# Minibinder variants against a Marinitoga DUF2007 domain-containing protein

The target is a DUF2007 domain-containing protein from Marinitoga.

Target sequence: MKKTTKNLNTYIKVEQKYLVKVLDKFRKSKIFSKFFPLGGFPIIAISEDDENMAEEILKSMDIKYEMKRTKKDIIEEMLHF

Starting binder: SSPRALIRILRRGMAKGMRAGKRALIRVFNMMMEDAGELTERNEREVRSKVEALSDDQLRRVVQKLIDLLRKQ

Backbone model:
């Protein structure tokens, strides 16, 4: 059986002041996530499989967020200055 | 392509100079879009145009952001 790491292809952008609360709620709901510091707008990477639950959590927190699902969107974020 | 292979492409290109660094960045971005089934002529041209417009400092920052992302994959 191949050993594979789950691909984290969905990126969530939130204001920095909410970062710790969002990461904690994802952890408590068993959403595996990784954090990337990206020019003062941190990006949280999650699996596509967790998108619906992650979005439910973010909506329940009533916070501003963006969810980026394509590689082109991620590339454009990297190119934003 | 594996994350380590993509990082190697980026580092080799940047070591050869800024023009080679831009070509390496465009190549890696296109590979990412192709692997996801998103590569189109329009997407390719838009990404190329934006990379070609980068200053040297911006290029270094983008390449570092991309390497950081790839290392966490």
């Amino acid at each position: 059986m191949k050993k594979t790491t789950k691909n984290l292809n969905t990126y969530i952008k939130v204001e920095q002041k909410y970062l710790v609360k969002v990461l904690d709620k994802f952890r408590k709901s068993k959403i595996f996530s990784k954090f990337f510091p990206l020019g003062g707008f941190p990006i949280i990477a999650i699996s596509e499989d967790d998108e619906n639950m992650a979005e439910e959590i973010l909506k329940s927190m009533d916070i501003k967020y963006e969810m980026k699902r394509t590689k082109k969107d991620i590339i454009e974020e990297m190119l934003h200055f | 392509s594996s994350p380590r292979a993509l990082i190697r492409i980026l580092r080799r290109g940047m070591a050869k100079g800024m023009r080679a660094g831009k070509r390496a960045l465009i190549r890696v971005f296109n590979m990412m879009m192709e692997d996801a089934g998103e590569l189109t002529e329009r997407n390719e041209r838009e990404v190329r145009s934006k990379v070609e417009a980068l200053s040297d400092d911006q290029l270094r920052r983008v390449v570092q952001k991309l390497i950081d992302l790839l290392r966490k994959q």

All structures and outcomes here are computed predictions, untested by experiment.

## Leu66Phe/Lys72Ile/Gln73Arg

The predicted call on Leu66Phe/Lys72Ile/Gln73Arg is reduced binding relative to the starting design. In the binder's fourth helix, Leu66 originally rests on target Met78 and Lys72 on target Phe36, while the terminal Gln73 only grazes the target. The variant cannot be placed reliably. Phenylalanine may crowd position 66, but no mutation is isolated.

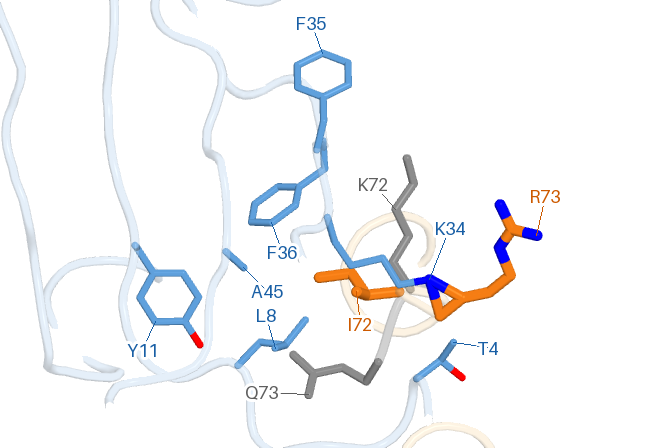
Lys72Ile/Gln73Arg near target Tyr11, Lys34 and Phe36, with old side chains gray, new ones orange and target residues blue. The close-ups each come from a single predicted structure, whose polar contacts are dashed; the text goes by what most predictions agree on, which may be fewer bonds.

## Glu46Arg/Leu69Ala

With Glu46Arg/Leu69Ala, predicted binding deteriorates sharply versus the running best. Binder Glu46, in the third helix, forms a salt bridge with target Lys72, which arginine would probably repel. Alanine also removes most of the side chain covering target Phe36 and Met78. No dependable pose emerges.

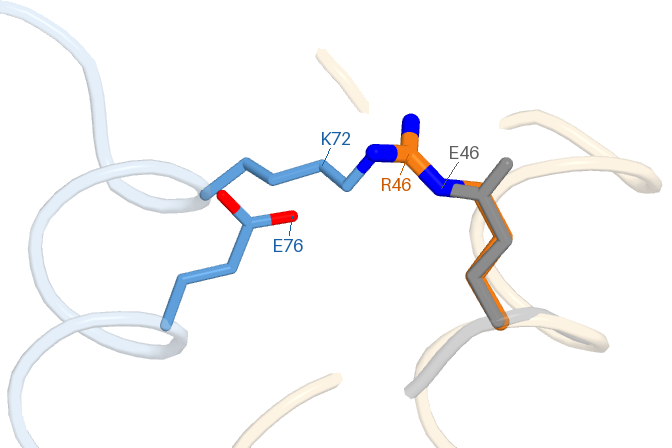
Glu46Arg overlaid on the earlier pose, beside target Lys72 and Glu76.

## Met32Tyr/Ala36Gln/Lys72Glu

With Met32Tyr/Ala36Gln/Lys72Glu introduced, modelled affinity falls steeply. Met32 and Ala36, in the binder's second helix, lie by target Lys71, and binder Lys72 leans on target Phe36. Larger side chains may fit poorly near Lys71, but without a reliable pose the cause stays open.

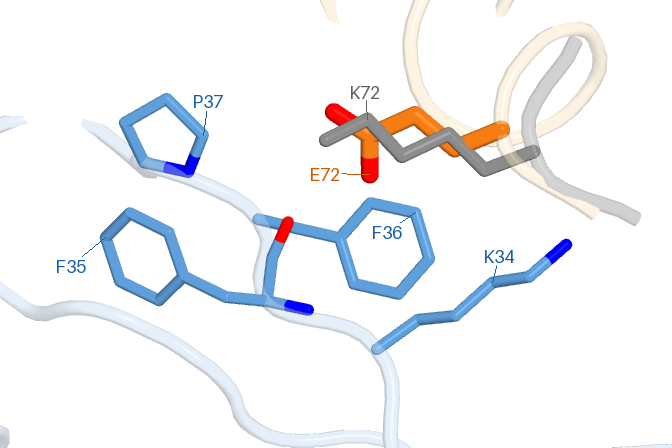
Lys72Glu overlaid on the earlier pose, near target Lys34 and Phe36.

## Phe29Ser

With Phe29Ser in place, the binder is predicted to underperform the running best by far. Phe29 reaches from the second helix to target Ile75, Met78 and Leu79, a hydrophobic patch on one helix. Small, polar serine presumably leaves that patch uncovered, and this mutation alone is enough to lose a well-defined pose.

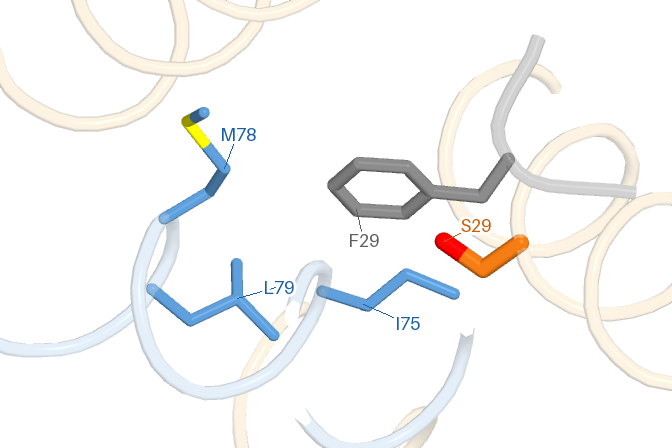
Phe29Ser facing target Ile75, Met78 and Leu79.

## Met33Leu/Arg42Lys/Asn43Ser

Introduced into the binder, Met33Leu/Arg42Lys/Asn43Ser compromises predicted affinity. Binder Met33 lies against target Lys72 and Ile75, binder Asn43 touches and hydrogen-bonds to that lysine, and binder Arg42 has no lasting target contact. Serine may be too short to reach the lysine, though the variant's placement is uncertain.

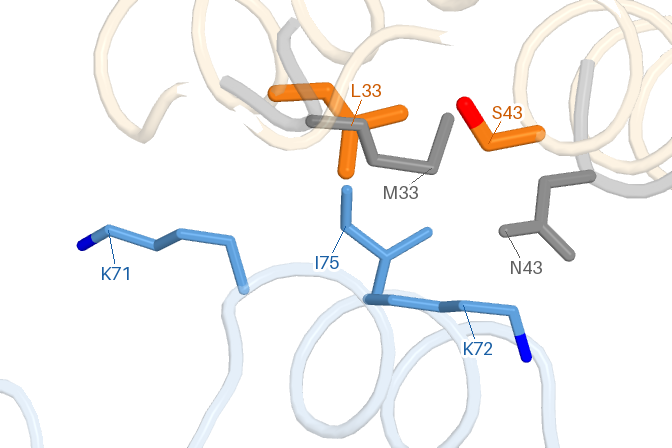
Met33Leu/Asn43Ser near target Lys71, Lys72 and Ile75.

## Phe29Tyr/Glu46Gln

The computed change in binding for Phe29Tyr/Glu46Gln is a large decrease. Tyrosine would bring a hydroxyl to the hydrophobic patch, where it may lack a partner, and glutamine gives up the charge that pairs with target Lys72. Either could explain why no convincing complex forms.

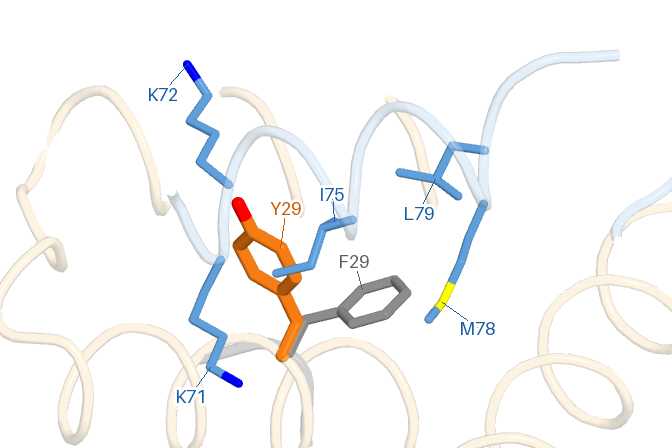
Phe29Tyr overlaid on the earlier pose, by target Ile75, Met78 and Leu79.

## Asn43Asp/Glu46Asp

The predicted call on Asn43Asp/Glu46Asp is essentially unchanged binding. Both aspartates form salt bridges with target Lys72, but binder Asp46 remains near the like charge of target Glu76, and binder Val47 loses target Ile75. The added charge pair brings no net benefit, and the starting design remains the running best.

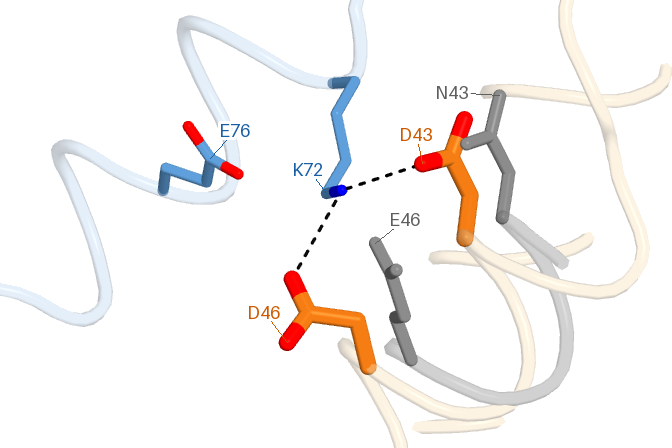
Asn43Asp/Glu46Asp beside target Lys72 and Glu76.

## Arg61Ile/Leu69Phe/Lys72Ala

With Arg61Ile/Leu69Phe/Lys72Ala, predicted binding improves over the running best. Along the binder's fourth helix, Ile61 keeps the contact with target Phe81, and Ala72 keeps target Phe36 while losing a backbone hydrogen bond to target Lys34. Phe69 stays on target Met78 and trades Phe36 for Tyr11 and Ile74. Binder Lys65 also gains a hydrogen bond to the backbone of target His80. The larger ring plausibly fills this hydrophobic surface better, but the gain belongs to the set, and all three mutations carry forward.

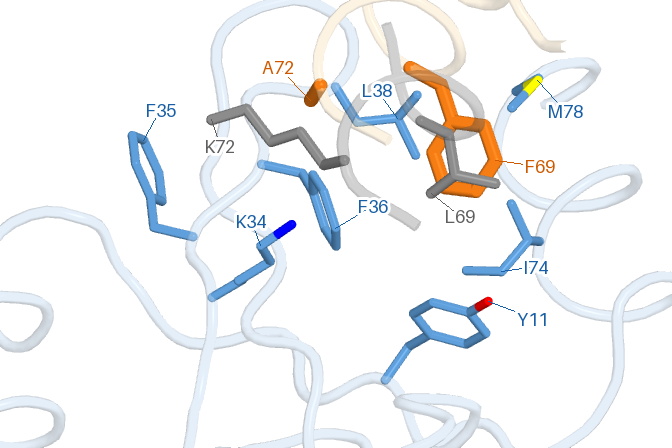
Leu69Phe/Lys72Ala among target Tyr11, Phe36, Ile74 and Met78.

## Val62Leu

With Val62Leu introduced, modelled affinity falls. Either residue at this fourth-helix position touches target Met78, Leu79 and Phe81, but with leucine, binder Lys65 no longer lies against Met78. The site seems to be full already, so an extra carbon may disturb neighbouring packing.

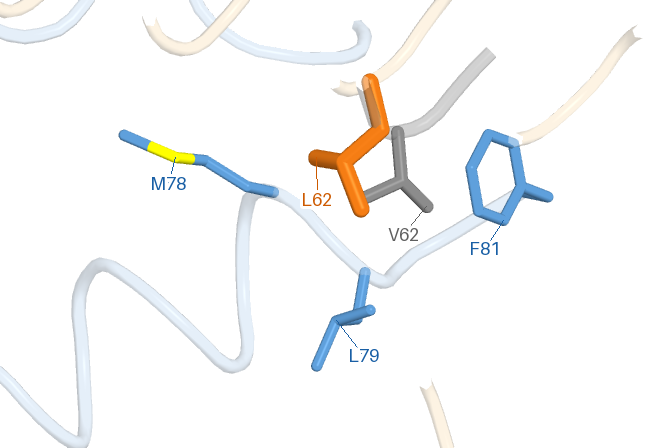
Val62Leu against target Met78, Leu79 and Phe81.

## Phe29Tyr/Lys65Leu

With Phe29Tyr/Lys65Leu in place, the binder is expected to fall far short of the running best. Binder Lys65 lies along target Leu38, Gly39 and Met78 and hydrogen-bonds to the backbone of Met78 and His80. A leucine side chain cannot make such bonds, and tyrosine again puts a hydroxyl at the hydrophobic patch. Both may contribute to the unresolved pose.

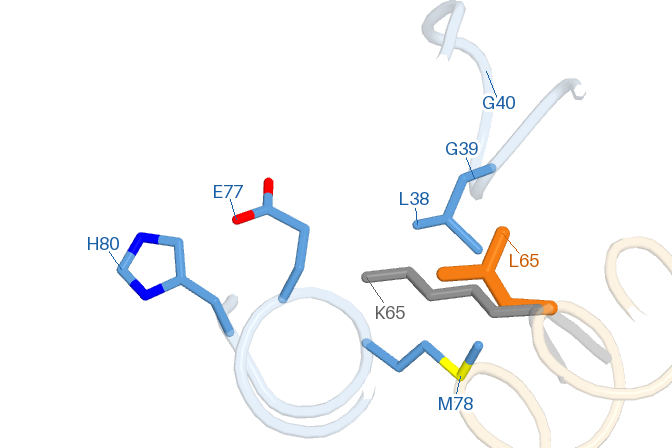
Lys65Leu overlaid on the earlier pose, near target Leu38, Met78 and His80.

## Glu46Gln/Leu54Val/Gln58Ile

Introduced together, Glu46Gln/Leu54Val/Gln58Ile severely compromises predicted affinity. Binder Leu54, in a loop, covers target Leu79 and Phe81, and binder Gln58 also meets Phe81. The variant has no trustworthy placement; losing the salt bridge to target Lys72 and shortening the loop side chain are both plausible causes.

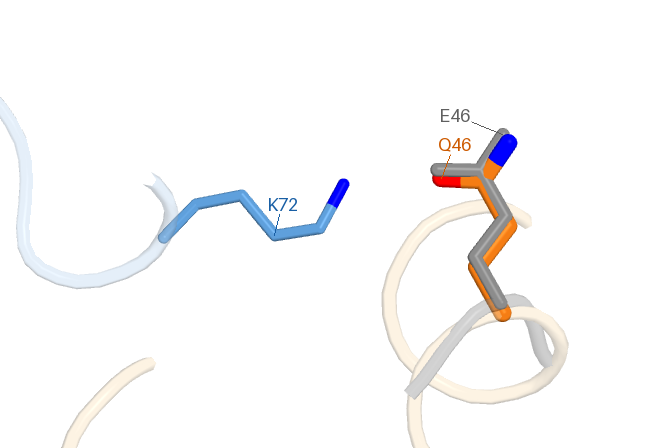
Glu46Gln overlaid on the earlier pose, beside target Lys72.

## Asn43Ser/Leu54Ile/Phe69Gly

For Asn43Ser/Leu54Ile/Phe69Gly, computed binding shows a large decrease. Glycine removes the ring that meets target Tyr11, Ile74 and Met78, and it tends to destabilize helices. The other mutations alter side chains touching target Lys72, Leu79 and Phe81, so the lack of a clear pose may have several sources.

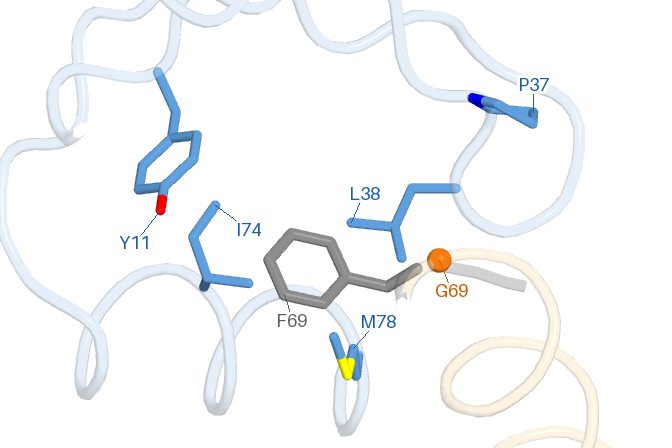
Phe69Gly overlaid on the earlier pose, near target Tyr11, Ile74 and Met78.

## Phe29Glu/Glu38Asp/Ala72Tyr

The predicted call on Phe29Glu/Glu38Asp/Ala72Tyr is greatly reduced binding. Glutamate at binder position 29 would bury a charge against the hydrophobic patch, probably at high cost. Aspartate shortens a loop residue that hydrogen-bonds to the backbone of target Lys71 and Lys72, and tyrosine adds bulk by target Phe36. No reliable complex is available to separate these effects.

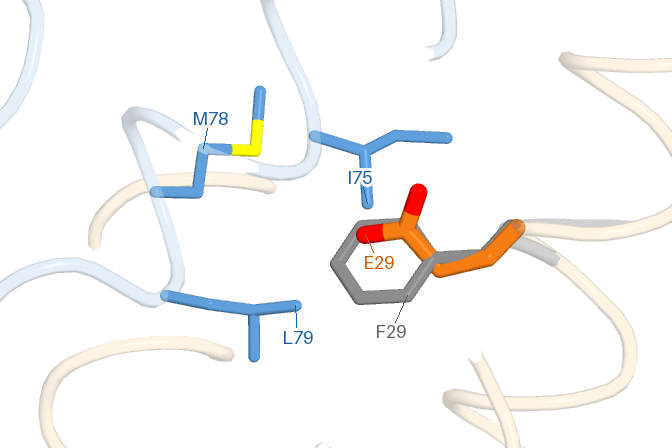
Phe29Glu overlaid on the earlier pose, facing target Ile75, Met78 and Leu79.

## Lys50Asn

With Lys50Asn, predicted binding holds steady versus the running best. Lys50, in the binder's third helix, forms a salt bridge with target Glu76 and rests on Leu79, whereas asparagine only brushes Leu79. That salt bridge appears dispensable, perhaps because water competes for both charges. The mutation is not kept.

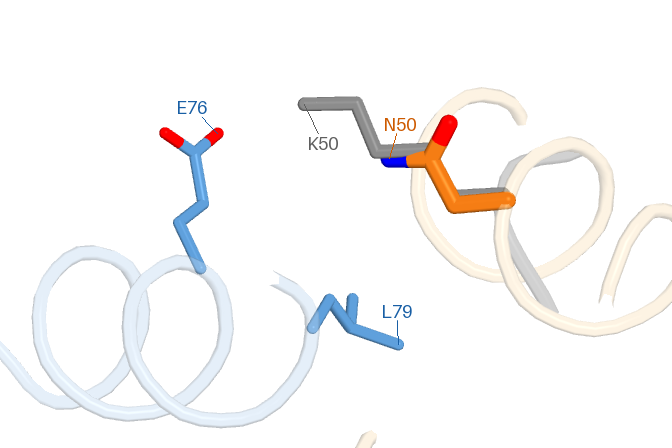
Lys50Asn near target Glu76 and Leu79.

## Ala36Asp/Leu66Ala

With Ala36Asp/Leu66Ala introduced, modelled affinity rises. Binder Asp36 keeps alanine's contact with target Lys71 and adds a hydrogen bond to its backbone. Binder Met32 and Phe69 now touch that lysine and Asp35 forms a salt bridge with it, while binder Glu38 lets go of it. Ala66 retains little of leucine's contact with target Met78. An acid should suit the positively charged start of the target helix, though reduced bulk at position 66 may also matter. Both mutations carry forward.

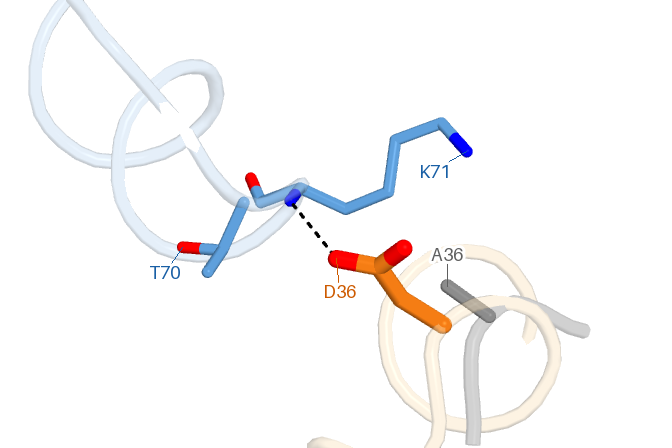
Ala36Asp beside target Thr70 and Lys71.

## Met33Asp/Val47Ile/Ala66Trp

With Met33Asp/Val47Ile/Ala66Trp in place, the binder is predicted to trail the running best by a wide margin. Aspartate would replace methionine's nonpolar contact on target Ile75 with a charge, isoleucine adds bulk by target Lys72, and tryptophan may overfill the space near target Met78. These remain inferences, since the pose is undetermined.

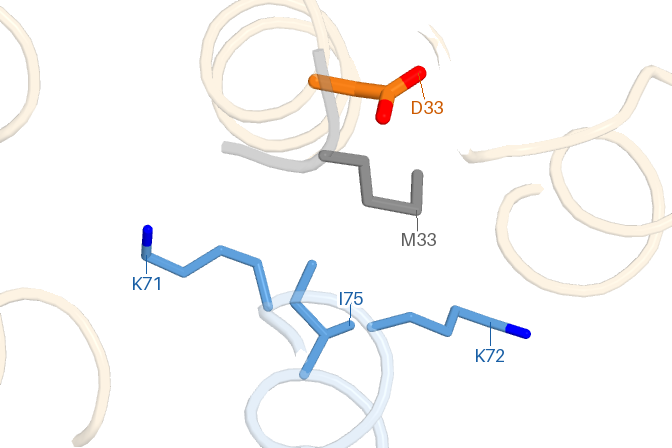
Met33Asp overlaid on the earlier pose, near target Lys71, Lys72 and Ile75.

## Leu54Asp/Gln58Met

Introduced into the binder, Leu54Asp/Gln58Met gives a much lower predicted affinity. Both positions lose target Phe81, and position 54 also loses target Leu79. The binder shifts, breaking the polar links from its Asn43 and Glu46 to target Lys72. A charge facing two hydrophobic residues is the likelier cause, although it is not tested alone.

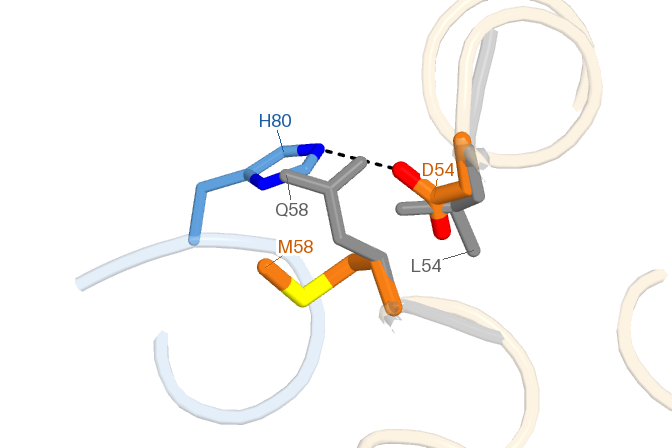
Leu54Asp/Gln58Met near target His80, with the old binder overlaid on the new pose.

## Met33Leu

The computed change in binding for Met33Leu is an increase. Like methionine, leucine meets target Lys72 and Ile75, perhaps at a lower cost in flexibility. Binder Asp36 gains a salt bridge with target Lys71, while target Lys72 loses its hydrogen bond to binder Asn43 and its contact with binder Val47. The mutation carries forward. The earlier setback with Met33Leu/Arg42Lys/Asn43Ser therefore probably reflects the companion mutations or the different background.

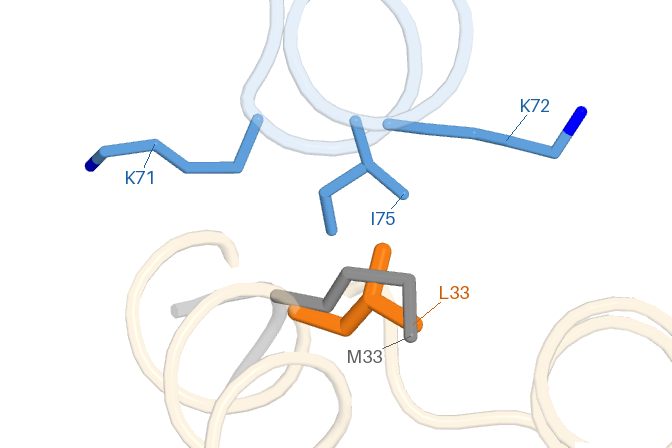
Met33Leu near target Lys71, Lys72 and Ile75.

## Phe29Arg/Glu46Asn/Val62Ala

The predicted call on Phe29Arg/Glu46Asn/Val62Ala is far weaker binding. Arginine brings a charge to the hydrophobic patch, asparagine cannot form the salt bridge with target Lys72, and alanine offers less surface to target Met78, Leu79 and Phe81. Any of these could account for the absence of a credible pose.

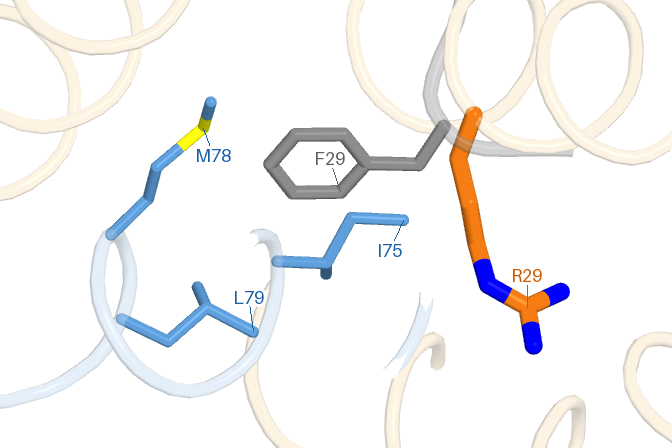
Phe29Arg overlaid on the earlier pose, facing target Ile75, Met78 and Leu79.

## Met33Leu/Ala36Asp/Arg61Ile/Leu66Ala/Leu69Phe/Lys72Ala

The best design overall carries these six mutations. It is predicted to bind far better than the starting design, with a confidently modelled interface.

Final binder: SSPRALIRILRRGMAKGMRAGKRALIRVFNMMLEDDGELTERNEREVRSKVEALSDDQLRIVVQKAIDFLRAQ

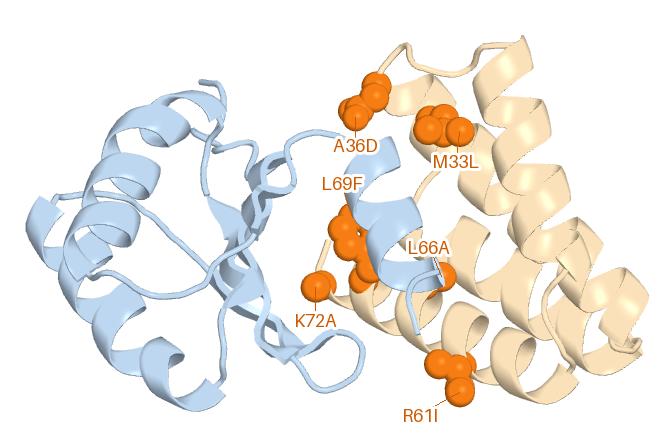
The final complex, with the target pale blue, the binder pale orange and side chains that differ from the start as orange spheres.

## What the predictions favor

The predictions favor close hydrophobic coverage of target Ile75, Met78, Leu79 and Phe81. On the binder, that means phenylalanine at 29, leucine at 33 and valine at 62, each supported by a single mutation. Combined mutations point to leucine at 54, phenylalanine at 69 reaching target Tyr11 and Ile74, and lysine at 65 bonding to the target backbone. Isoleucine at 61 and alanines at 66 and 72 are compatible with this arrangement.

Beside that core, the favored binder side chains are acidic: Asp35 and Asp36 for target Lys71, and an acid at 46 for target Lys72. The salt bridge to target Glu76 seems optional.

The predictions argue against replacing binder Phe29 or enlarging Val62. With less certainty, because the mutations come in groups, they also disfavor charges at binder positions 33 and 54, aromatic bulk at 66, small residues at 69 and loss of the negative charge at 46.